Scientist: The target is a bacterial CBS domain-containing protein. Its site is a mostly helical surface, with hydrophobic side chains lying among polar and charged ones.

The target sequence is: MKVSEFLASNQPKIVTCRRADTLQAAASLLYSNRIGAMPVVDSSGRLIGVLSERDIVSALSQRPHELMKLRVRDVMSAPPVTCQAEQEMHDAMRIMLNHKFRHLPVVDTDGRLRGMLSIRDCLAMQLKDKELEANVLRDSFIAARFS

The starting minibinder is: MSKEEKNKKYAKALIKALKKNLDGDDPGDIIYGVFVIAANMDPEARKIFLEEVRKEIKKFLKKNS

Folding the sequences together gives this model.
Amino acid sequence: MKVSEFLASNQPKIVTCRRADTLQAAASLLYSNRIGAMPVVDSSGRLIGVLSERDIVSALSQRPHELMKLRVRDVMSAPPVTCQAEQEMHDAMRIMLNHKFRHLPVVDTDGRLRGMLSIRDCLAMQLKDKELEANVLRDSFIAARFS
Amino acid sequence: MSKEEKNKKYAKALIKALKKNLDGDDPGDIIYGVFVIAANMDPEARKIFLEEVRKEIKKFLKKNS
């Protein structure tokens, strides 16, 4: 399955922020959407970084007295590690596992954001595939018994 | 109880109340709560509060590193 196909079926909307947003506004956006990370894009939709809850926790640990003045640009991970929309899902999962990323932005050839993968969603997809395989085997066993 | 002791108590209570989300993918309640509380404090109280939050976060990071 290609990453583009997975995103088309599993992700209705991409939540993003801008580099000049306050960290407070970005944290509120992560919370209200129940997401652990979001892409940071410029005015043309090009990916410029990723802001994660881990980045915010790091800022709380290292720069607590600046917290209310911090902007997304001060905290975000940049340059971002990405995958292409035309890559296979297993390649994208390998990138996340190897870098220990929980989230991976997806871009097109122009560097424009197309979506965001999470390791949780990828694992949930694998569990569903395992369940489908088990159901096919069960149905095949039942069919053989009635033949 | 001094203002400093009150702020330490608030910071510890916040972390304790939201702690169920610190060890997984969901530290967002803690993060959001810190911003909400800090935004409603005067600068002196905020400084004390954020220092106590920093101490609690560092304990959590050492435990999970």

How do they meet?

Colleague: On the binder's second helix, Ile31, Tyr32 and Phe35 lie against the target, and Asp29 forms a salt bridge with target Arg34. Its third helix covers target Ser61, Pro64, His65 and Leu67. All structures and binding effects here are computed estimates, with no experimental test behind them.

Scientist: Binder Lys47 rests against target His65. What does Lys47Leu do?

Colleague: It is predicted to be harmless, without a gain, so the parent sequence stays. Leucine also touches His65, suggesting that the charge matters little here.

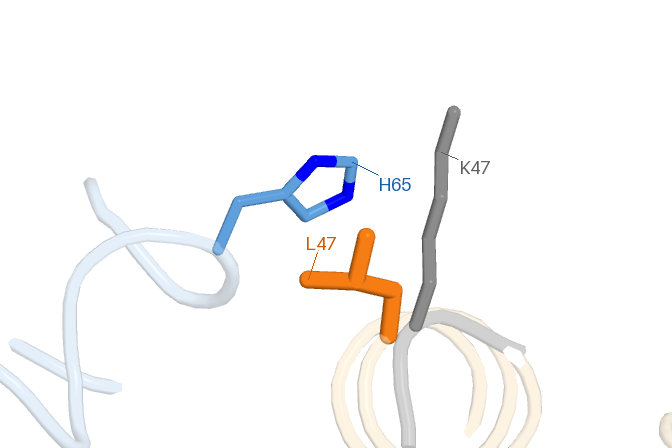
Lys47Leu beside target His65, with the old side chain gray, the new one orange and target residues blue. Here and below, any dashes link polar atoms that lie close in one sampled model; the description keeps to bonds found in a majority of the models.

Scientist: And Pro27Gln, in the second helix, where proline only grazes target Glu53?

Colleague: This variant ranks far higher and becomes the parent sequence. Glutamine reaches target Val57, and binder Phe35 gains contact with target Ile56. The longer, more flexible side chain may help the helix settle onto the site.

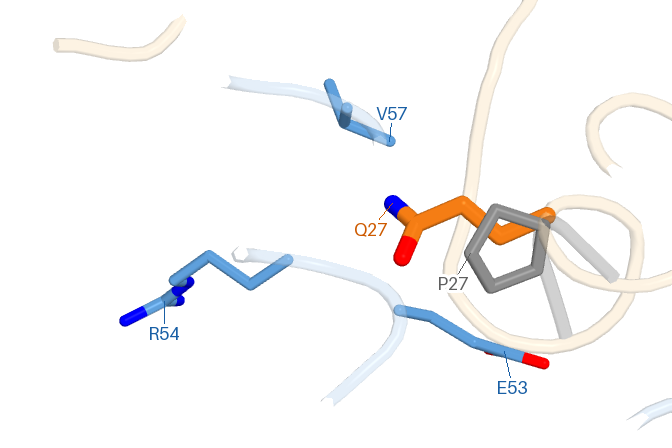
Pro27Gln with target Glu53, Arg54 and Val57.

Scientist: Binder Tyr32 lies against target Ser28 and Tyr31. How does Tyr32His fare?

Colleague: It ranks lower. Histidine keeps Tyr31 but loses Ser28, and binder Phe35 parts from target Ile56. That neighboring disturbance may explain the cost.

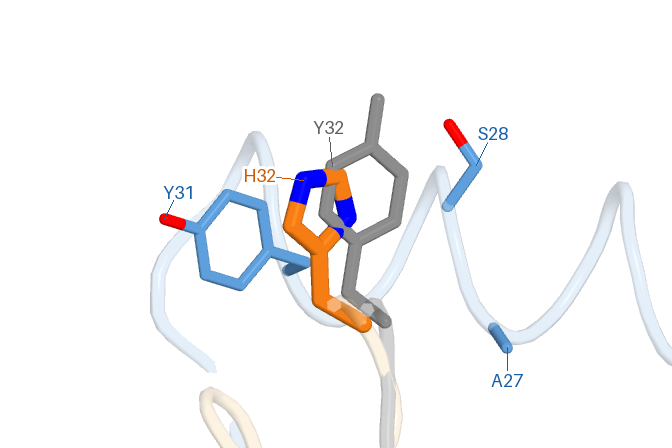
Tyr32His with target Ala27, Ser28 and Tyr31.

Scientist: Tyr32Val/Glu51Asn/Lys58His changes that tyrosine too. Binder Glu51 hydrogen-bonds to target His65, and Lys58 brushes target Ser61. What happens?

Colleague: Affinity is expected to be greatly reduced. Asn51 and His58 keep those contacts, and binder Asp29 gains a hydrogen bond to target Tyr31. However, Val32 loses target Ser28, and binder Phe35 again loses target Ile56. Poorer packing may contribute, though no mutation can be singled out.

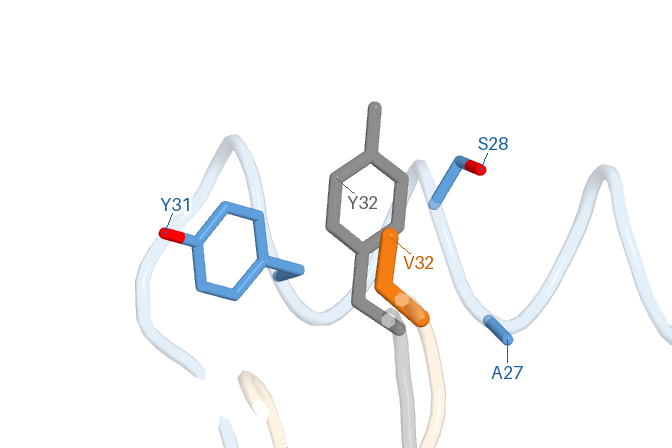
Tyr32Val with target Ala27, Ser28 and Tyr31.

Scientist: What about Gln27Leu/Ile31Leu/Leu50Asn? Gln27 touches target Val57, Ile31 sits against target Glu53, Ile56 and Val57, and Leu50 meets target Pro64 and Leu67.

Colleague: It ranks far lower, and no reliable bound arrangement emerges. Polar asparagine could suit that nonpolar patch poorly, but the three effects are inseparable.

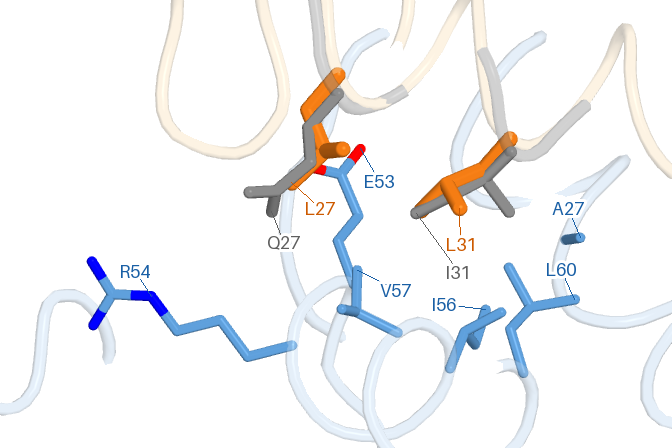
Ile31Leu and Gln27Leu with target Ala27, Glu53, Arg54, Ile56, Val57 and Leu60.

Scientist: Suppose Glu51Lys alone replaces the hydrogen-bond partner of target His65.

Colleague: That is predicted to be very harmful. Lysine finds no lasting contact with the target. It cannot accept a hydrogen bond as glutamate does, so the lost bond, the reversed charge or both are likely responsible.

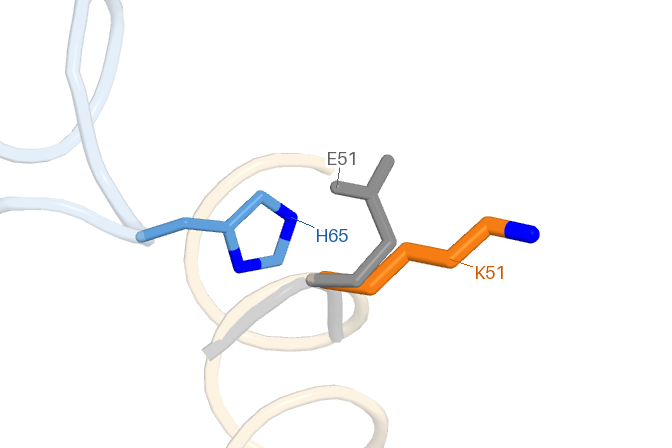
Glu51Lys with target His65.

Scientist: Gln27Phe/Leu50His/Ile57Val revisits two packing positions and adds binder Ile57, which touches target Leu60 and Ser61. How does it compare?

Colleague: It ranks far below the parent sequence and cannot be placed confidently on the target. Again a polar residue replaces binder Leu50, although either accompanying mutation could be at fault.

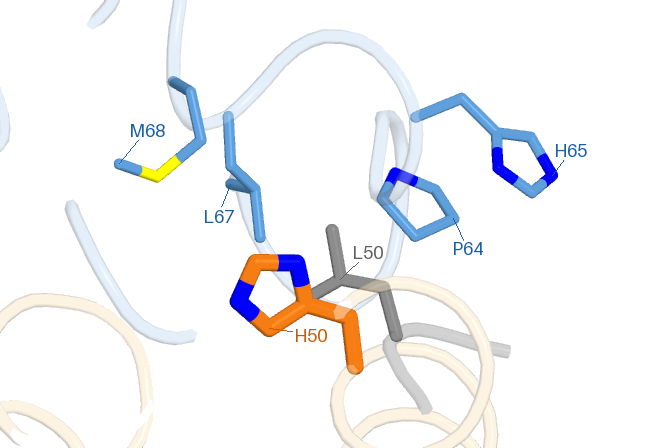
Leu50His with target Pro64, His65, Leu67 and Met68.

Scientist: And Ile31Met/Tyr32Thr/Ala39Glu? Besides two packing residues, it changes binder Ala39, which skims target Gln24 and Met68.

Colleague: The combination is expected to reduce affinity sharply. The binding geometry is uncertain, so contacts offer no explanation, though reshaping adjacent packing residues may spoil the fit.

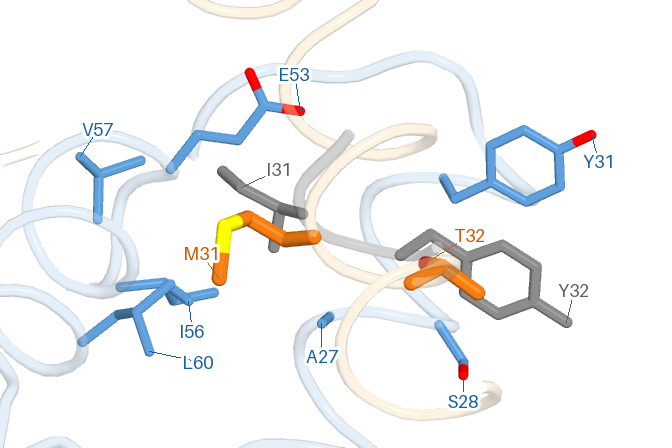
Ile31Met and Tyr32Thr with target Ala27, Ser28, Tyr31, Glu53, Ile56, Val57 and Leu60.

Scientist: Binder Gly28 only just reaches target Tyr31 and Glu53. What comes of Gly28Asn?

Colleague: It ranks much lower. Yet asparagine lies against target Tyr31 and hydrogen-bonds to target Glu53 and the backbone of target Ile35. These contacts don't explain the result. Perhaps fitting a polar side chain into that space costs more than the bonds repay.

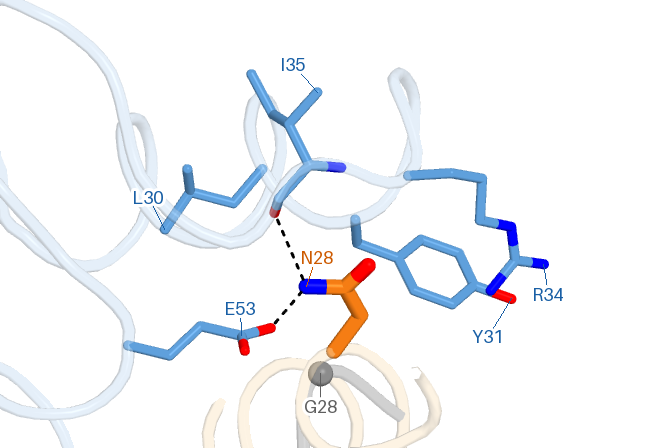
Gly28Asn with target Leu30, Tyr31, Arg34, Ile35 and Glu53.

Scientist: Binder Phe35 nestles among target Leu23, Gln24, Ala27, Ile56 and Leu67. What if it changes along with the nearby alanine and the partner of target His65, in Phe35Tyr/Ala39Ser/Glu51Gln?

Colleague: That is predicted to be very harmful. Tyr35 reaches target Met68 and hydrogen-bonds to the backbone of target Leu67, but leaves Leu23 and Ile56. Binder Leu50 also loses target Leu67, while Ser39 and Gln51 retain their predecessors' contacts. The added hydroxyl may shift the ring from its hydrophobic seat, though its effect isn't isolated.

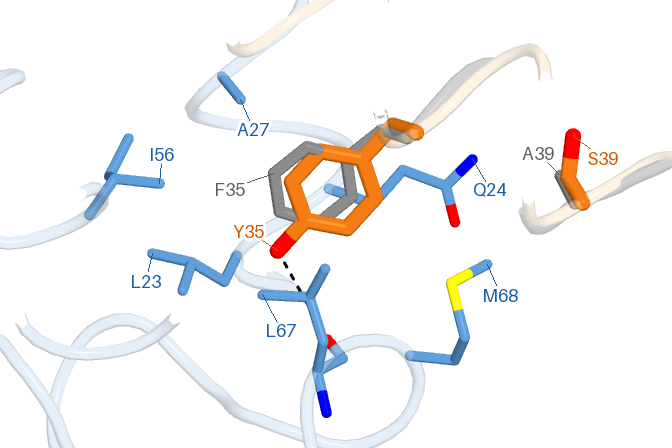
Phe35Tyr and Ala39Ser with target Leu23, Gln24, Ala27, Ile56, Leu67 and Met68.

Scientist: How about Leu18Ile/Glu51Thr/Arg54Ser? In the binder, Leu18 has no stable target contact, Glu51 bonds to target His65, and Arg54 leans on target Ser61 and Pro64.

Colleague: It is expected to enhance affinity and becomes the parent sequence. Thr51 keeps the hydrogen bond, while Ser54 keeps the packing and adds a hydrogen bond to the backbone of target Ser61. Ile18 stays out of contact. Binder Gln27 gains target Glu53, and binder Arg46 loses target Met68. The new bond plausibly helps, but the credit belongs to the set.

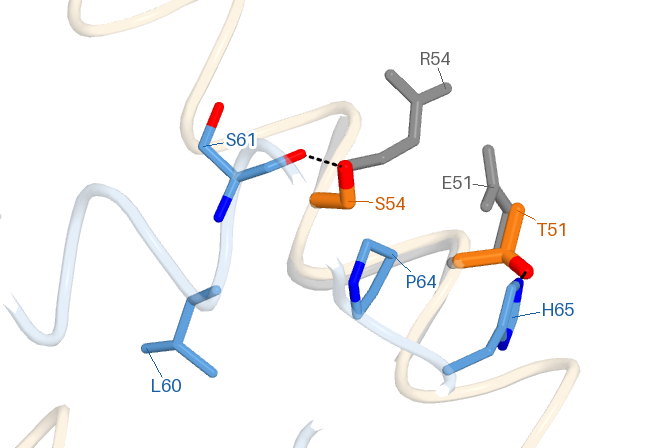
Arg54Ser and Glu51Thr with target Leu60, Ser61, Pro64 and His65.

Scientist: Ile31Leu/Tyr32His/Leu50Val alters residues resting on target Ile56, Tyr31 and Leu67, respectively. Where does it rank?

Colleague: Lower. Leu31 and His32 keep the same partners, but Val50 trades target Leu67 for His65. Binder Gln27 loses target Val57, and binder Phe35 loses target Met68, suggesting that small shape changes spread across the interface.

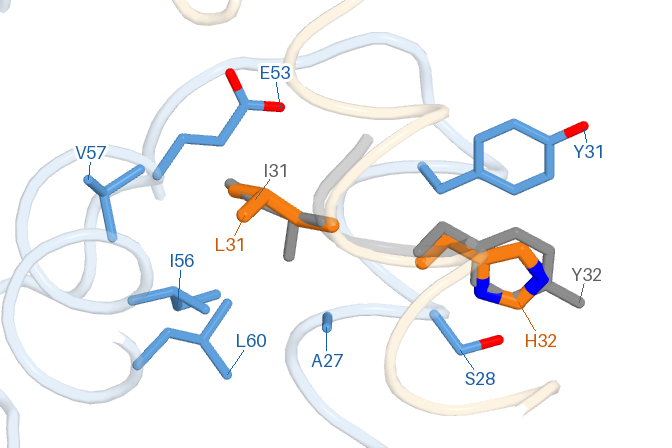
Ile31Leu and Tyr32His with target Ala27, Ser28, Tyr31, Glu53, Ile56, Val57 and Leu60.

Scientist: What of Gly28Arg/Phe35Glu/Ser54Phe, replacing the glycine near target Glu53, the ring against target Leu23 and the serine bonded to target Ser61?

Colleague: It is expected to reduce affinity greatly, and the modelled complex is unreliable. Crowding, a charge in a hydrophobic patch and a lost hydroxyl could each contribute.

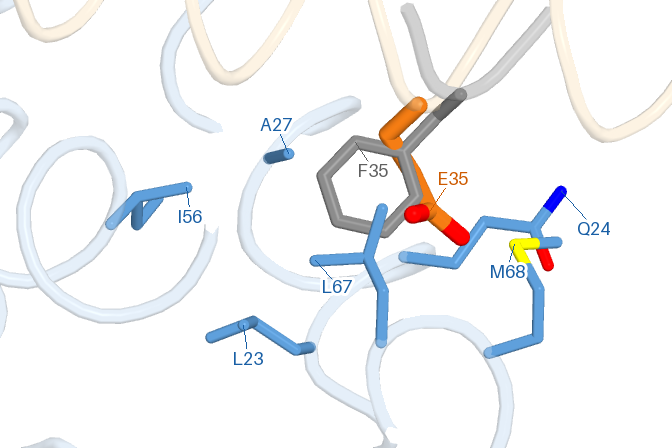
Phe35Glu, laid onto the earlier design's pose, with target Leu23, Gln24, Ala27, Ile56, Leu67 and Met68.

Scientist: Tyr32His/Met41Phe/Leu50Val repeats two packing mutations and changes binder Met41, a loop residue without a regular target partner. What is the effect?

Colleague: It ranks about level, and the parent sequence stays. His32 keeps only target Tyr31, Val50 meets target Pro64 and His65, and Phe41 finds no partner. This casts suspicion on Ile31Leu in the earlier, similar variant, although Met41Phe clouds the comparison.

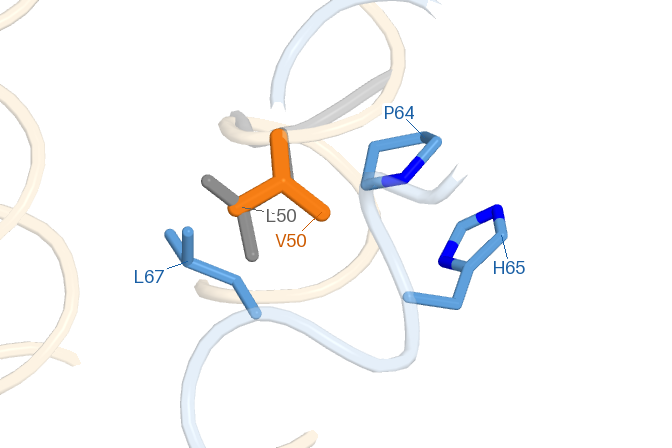
Leu50Val with target Pro64, His65 and Leu67.

Scientist: And Leu22Tyr/Ala39His/Val53Trp? Binder Leu22 reaches target Val57 from a loop, Ala39 skims target Gln24 and Met68, and Val53 grazes target Leu60.

Colleague: This variant ranks far lower. Tyr22 loses its contact, His39 remains marginal, and Trp53 presses against target Leu60. The lost loop contact or the combined bulk may outweigh that new packing.

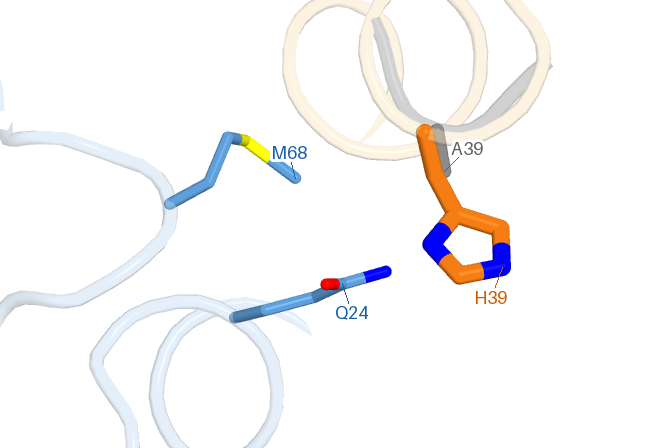
Ala39His with target Gln24 and Met68.

Scientist: Gln27His/Asp29Glu/Leu50Lys changes the glutamine on target Glu53 and Val57, the salt bridge to target Arg34, and the leucine on target Pro64 and Leu67. What follows?

Colleague: It is predicted to be very harmful, leaving no trustworthy placement. Lysine may suit the nonpolar patch badly, and a longer acid could misalign the salt bridge, but the causes remain entangled.

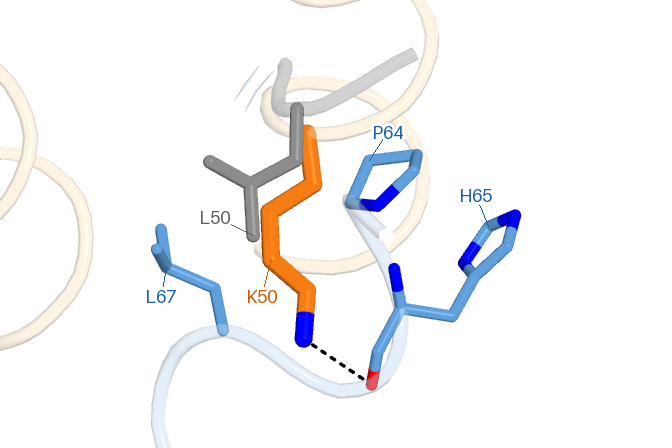
Leu50Lys with target Pro64, His65 and Leu67.

Scientist: What about Asp29Pro/Phe35Gly/Ser54Pro, at the salt bridge, the ring against target Leu23 and the bond to target Ser61?

Colleague: It ranks far lower, with no dependable model of the complex. Those side-chain interactions are no longer possible, and proline and glycine may also destabilize the helices.

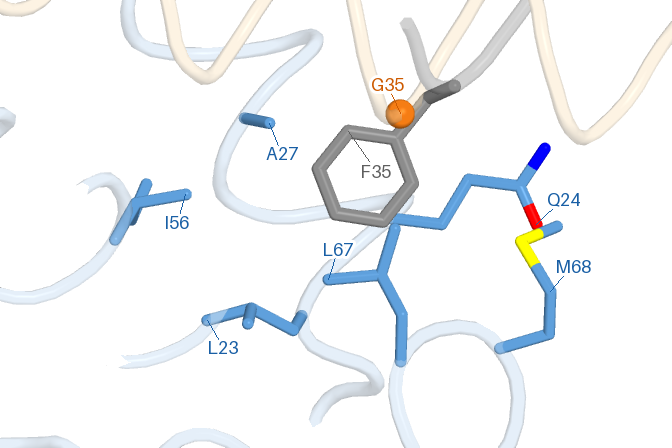
Phe35Gly, laid onto the earlier design's pose, with target Leu23, Gln24, Ala27, Ile56, Leu67 and Met68.

Scientist: Binder Tyr32 still touches target Ser28 and Tyr31. What does Tyr32His alone do in this parent sequence?

Colleague: Here it is predicted to be harmless, though it isn't carried forward. Histidine again keeps only Tyr31, so the Ser28 contact seems dispensable. This parent sequence already lacks the contact between binder Phe35 and target Ile56, which may be why the earlier penalty disappears.

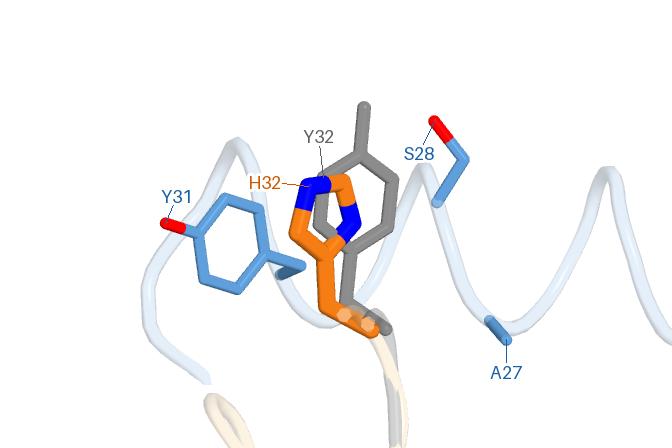
Tyr32His with target Ala27, Ser28 and Tyr31.

Scientist: And Lys12Arg, in the binder's first helix, where lysine makes no sustained target contact?

Colleague: It ranks about the same and isn't kept. Arginine also stays off the target, which probably explains why.

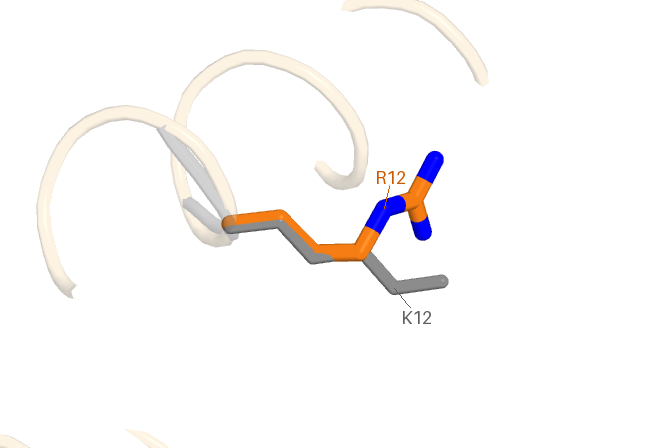
Lys12Arg, with no target residue close enough to be drawn.

Scientist: Which design is best overall?

Colleague: The one carrying Leu18Ile/Pro27Gln/Glu51Thr/Arg54Ser. It ranks far higher than the start, and its interface is predicted with confidence.

Its sequence is: MSKEEKNKKYAKALIKAIKKNLDGDDQGDIIYGVFVIAANMDPEARKIFLTEVSKEIKKFLKKNS

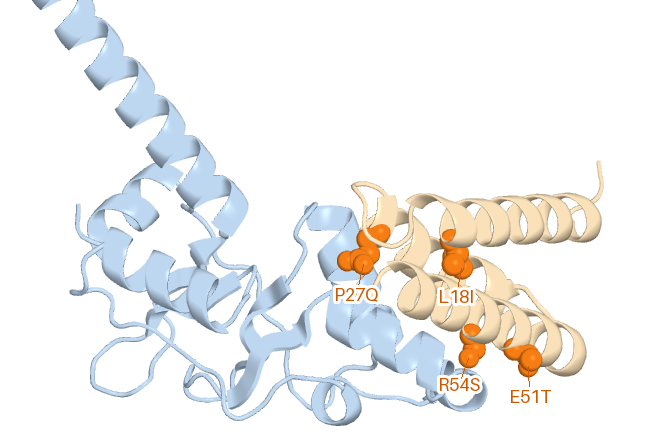
The whole final complex, with the target pale blue, the binder pale orange and side chains that differ from the start as orange spheres.

Scientist: So what does this target want from a binder?

Colleague: The predictions favor a hydrophobic center: binder Ile31 on target Ile56 and Val57, binder Phe35 among target Leu23, Ala27, Leu67 and Met68, and binder Leu50 by target Pro64 and Leu67. These positions change only in combinations, so their individual needs are inferred. Single mutations support glutamine over proline at binder position 27 and keeping glycine at 28. At 32, tyrosine is the safer ring against target Tyr31, since tolerance of histidine depends on the surrounding sequence.

Around that center, the favored design pairs binder Asp29 with target Arg34, and uses the small hydroxyl side chains of binder Thr51 and Ser54 to hydrogen-bond to target His65 and the backbone of target Ser61. The predictions argue against lysine at binder position 51 and, less directly, against polar replacements at 35 or 50 and prolines in the contacting helices. They also disfavor asparagine at 28, where extra hydrogen bonds come with much weaker predicted binding.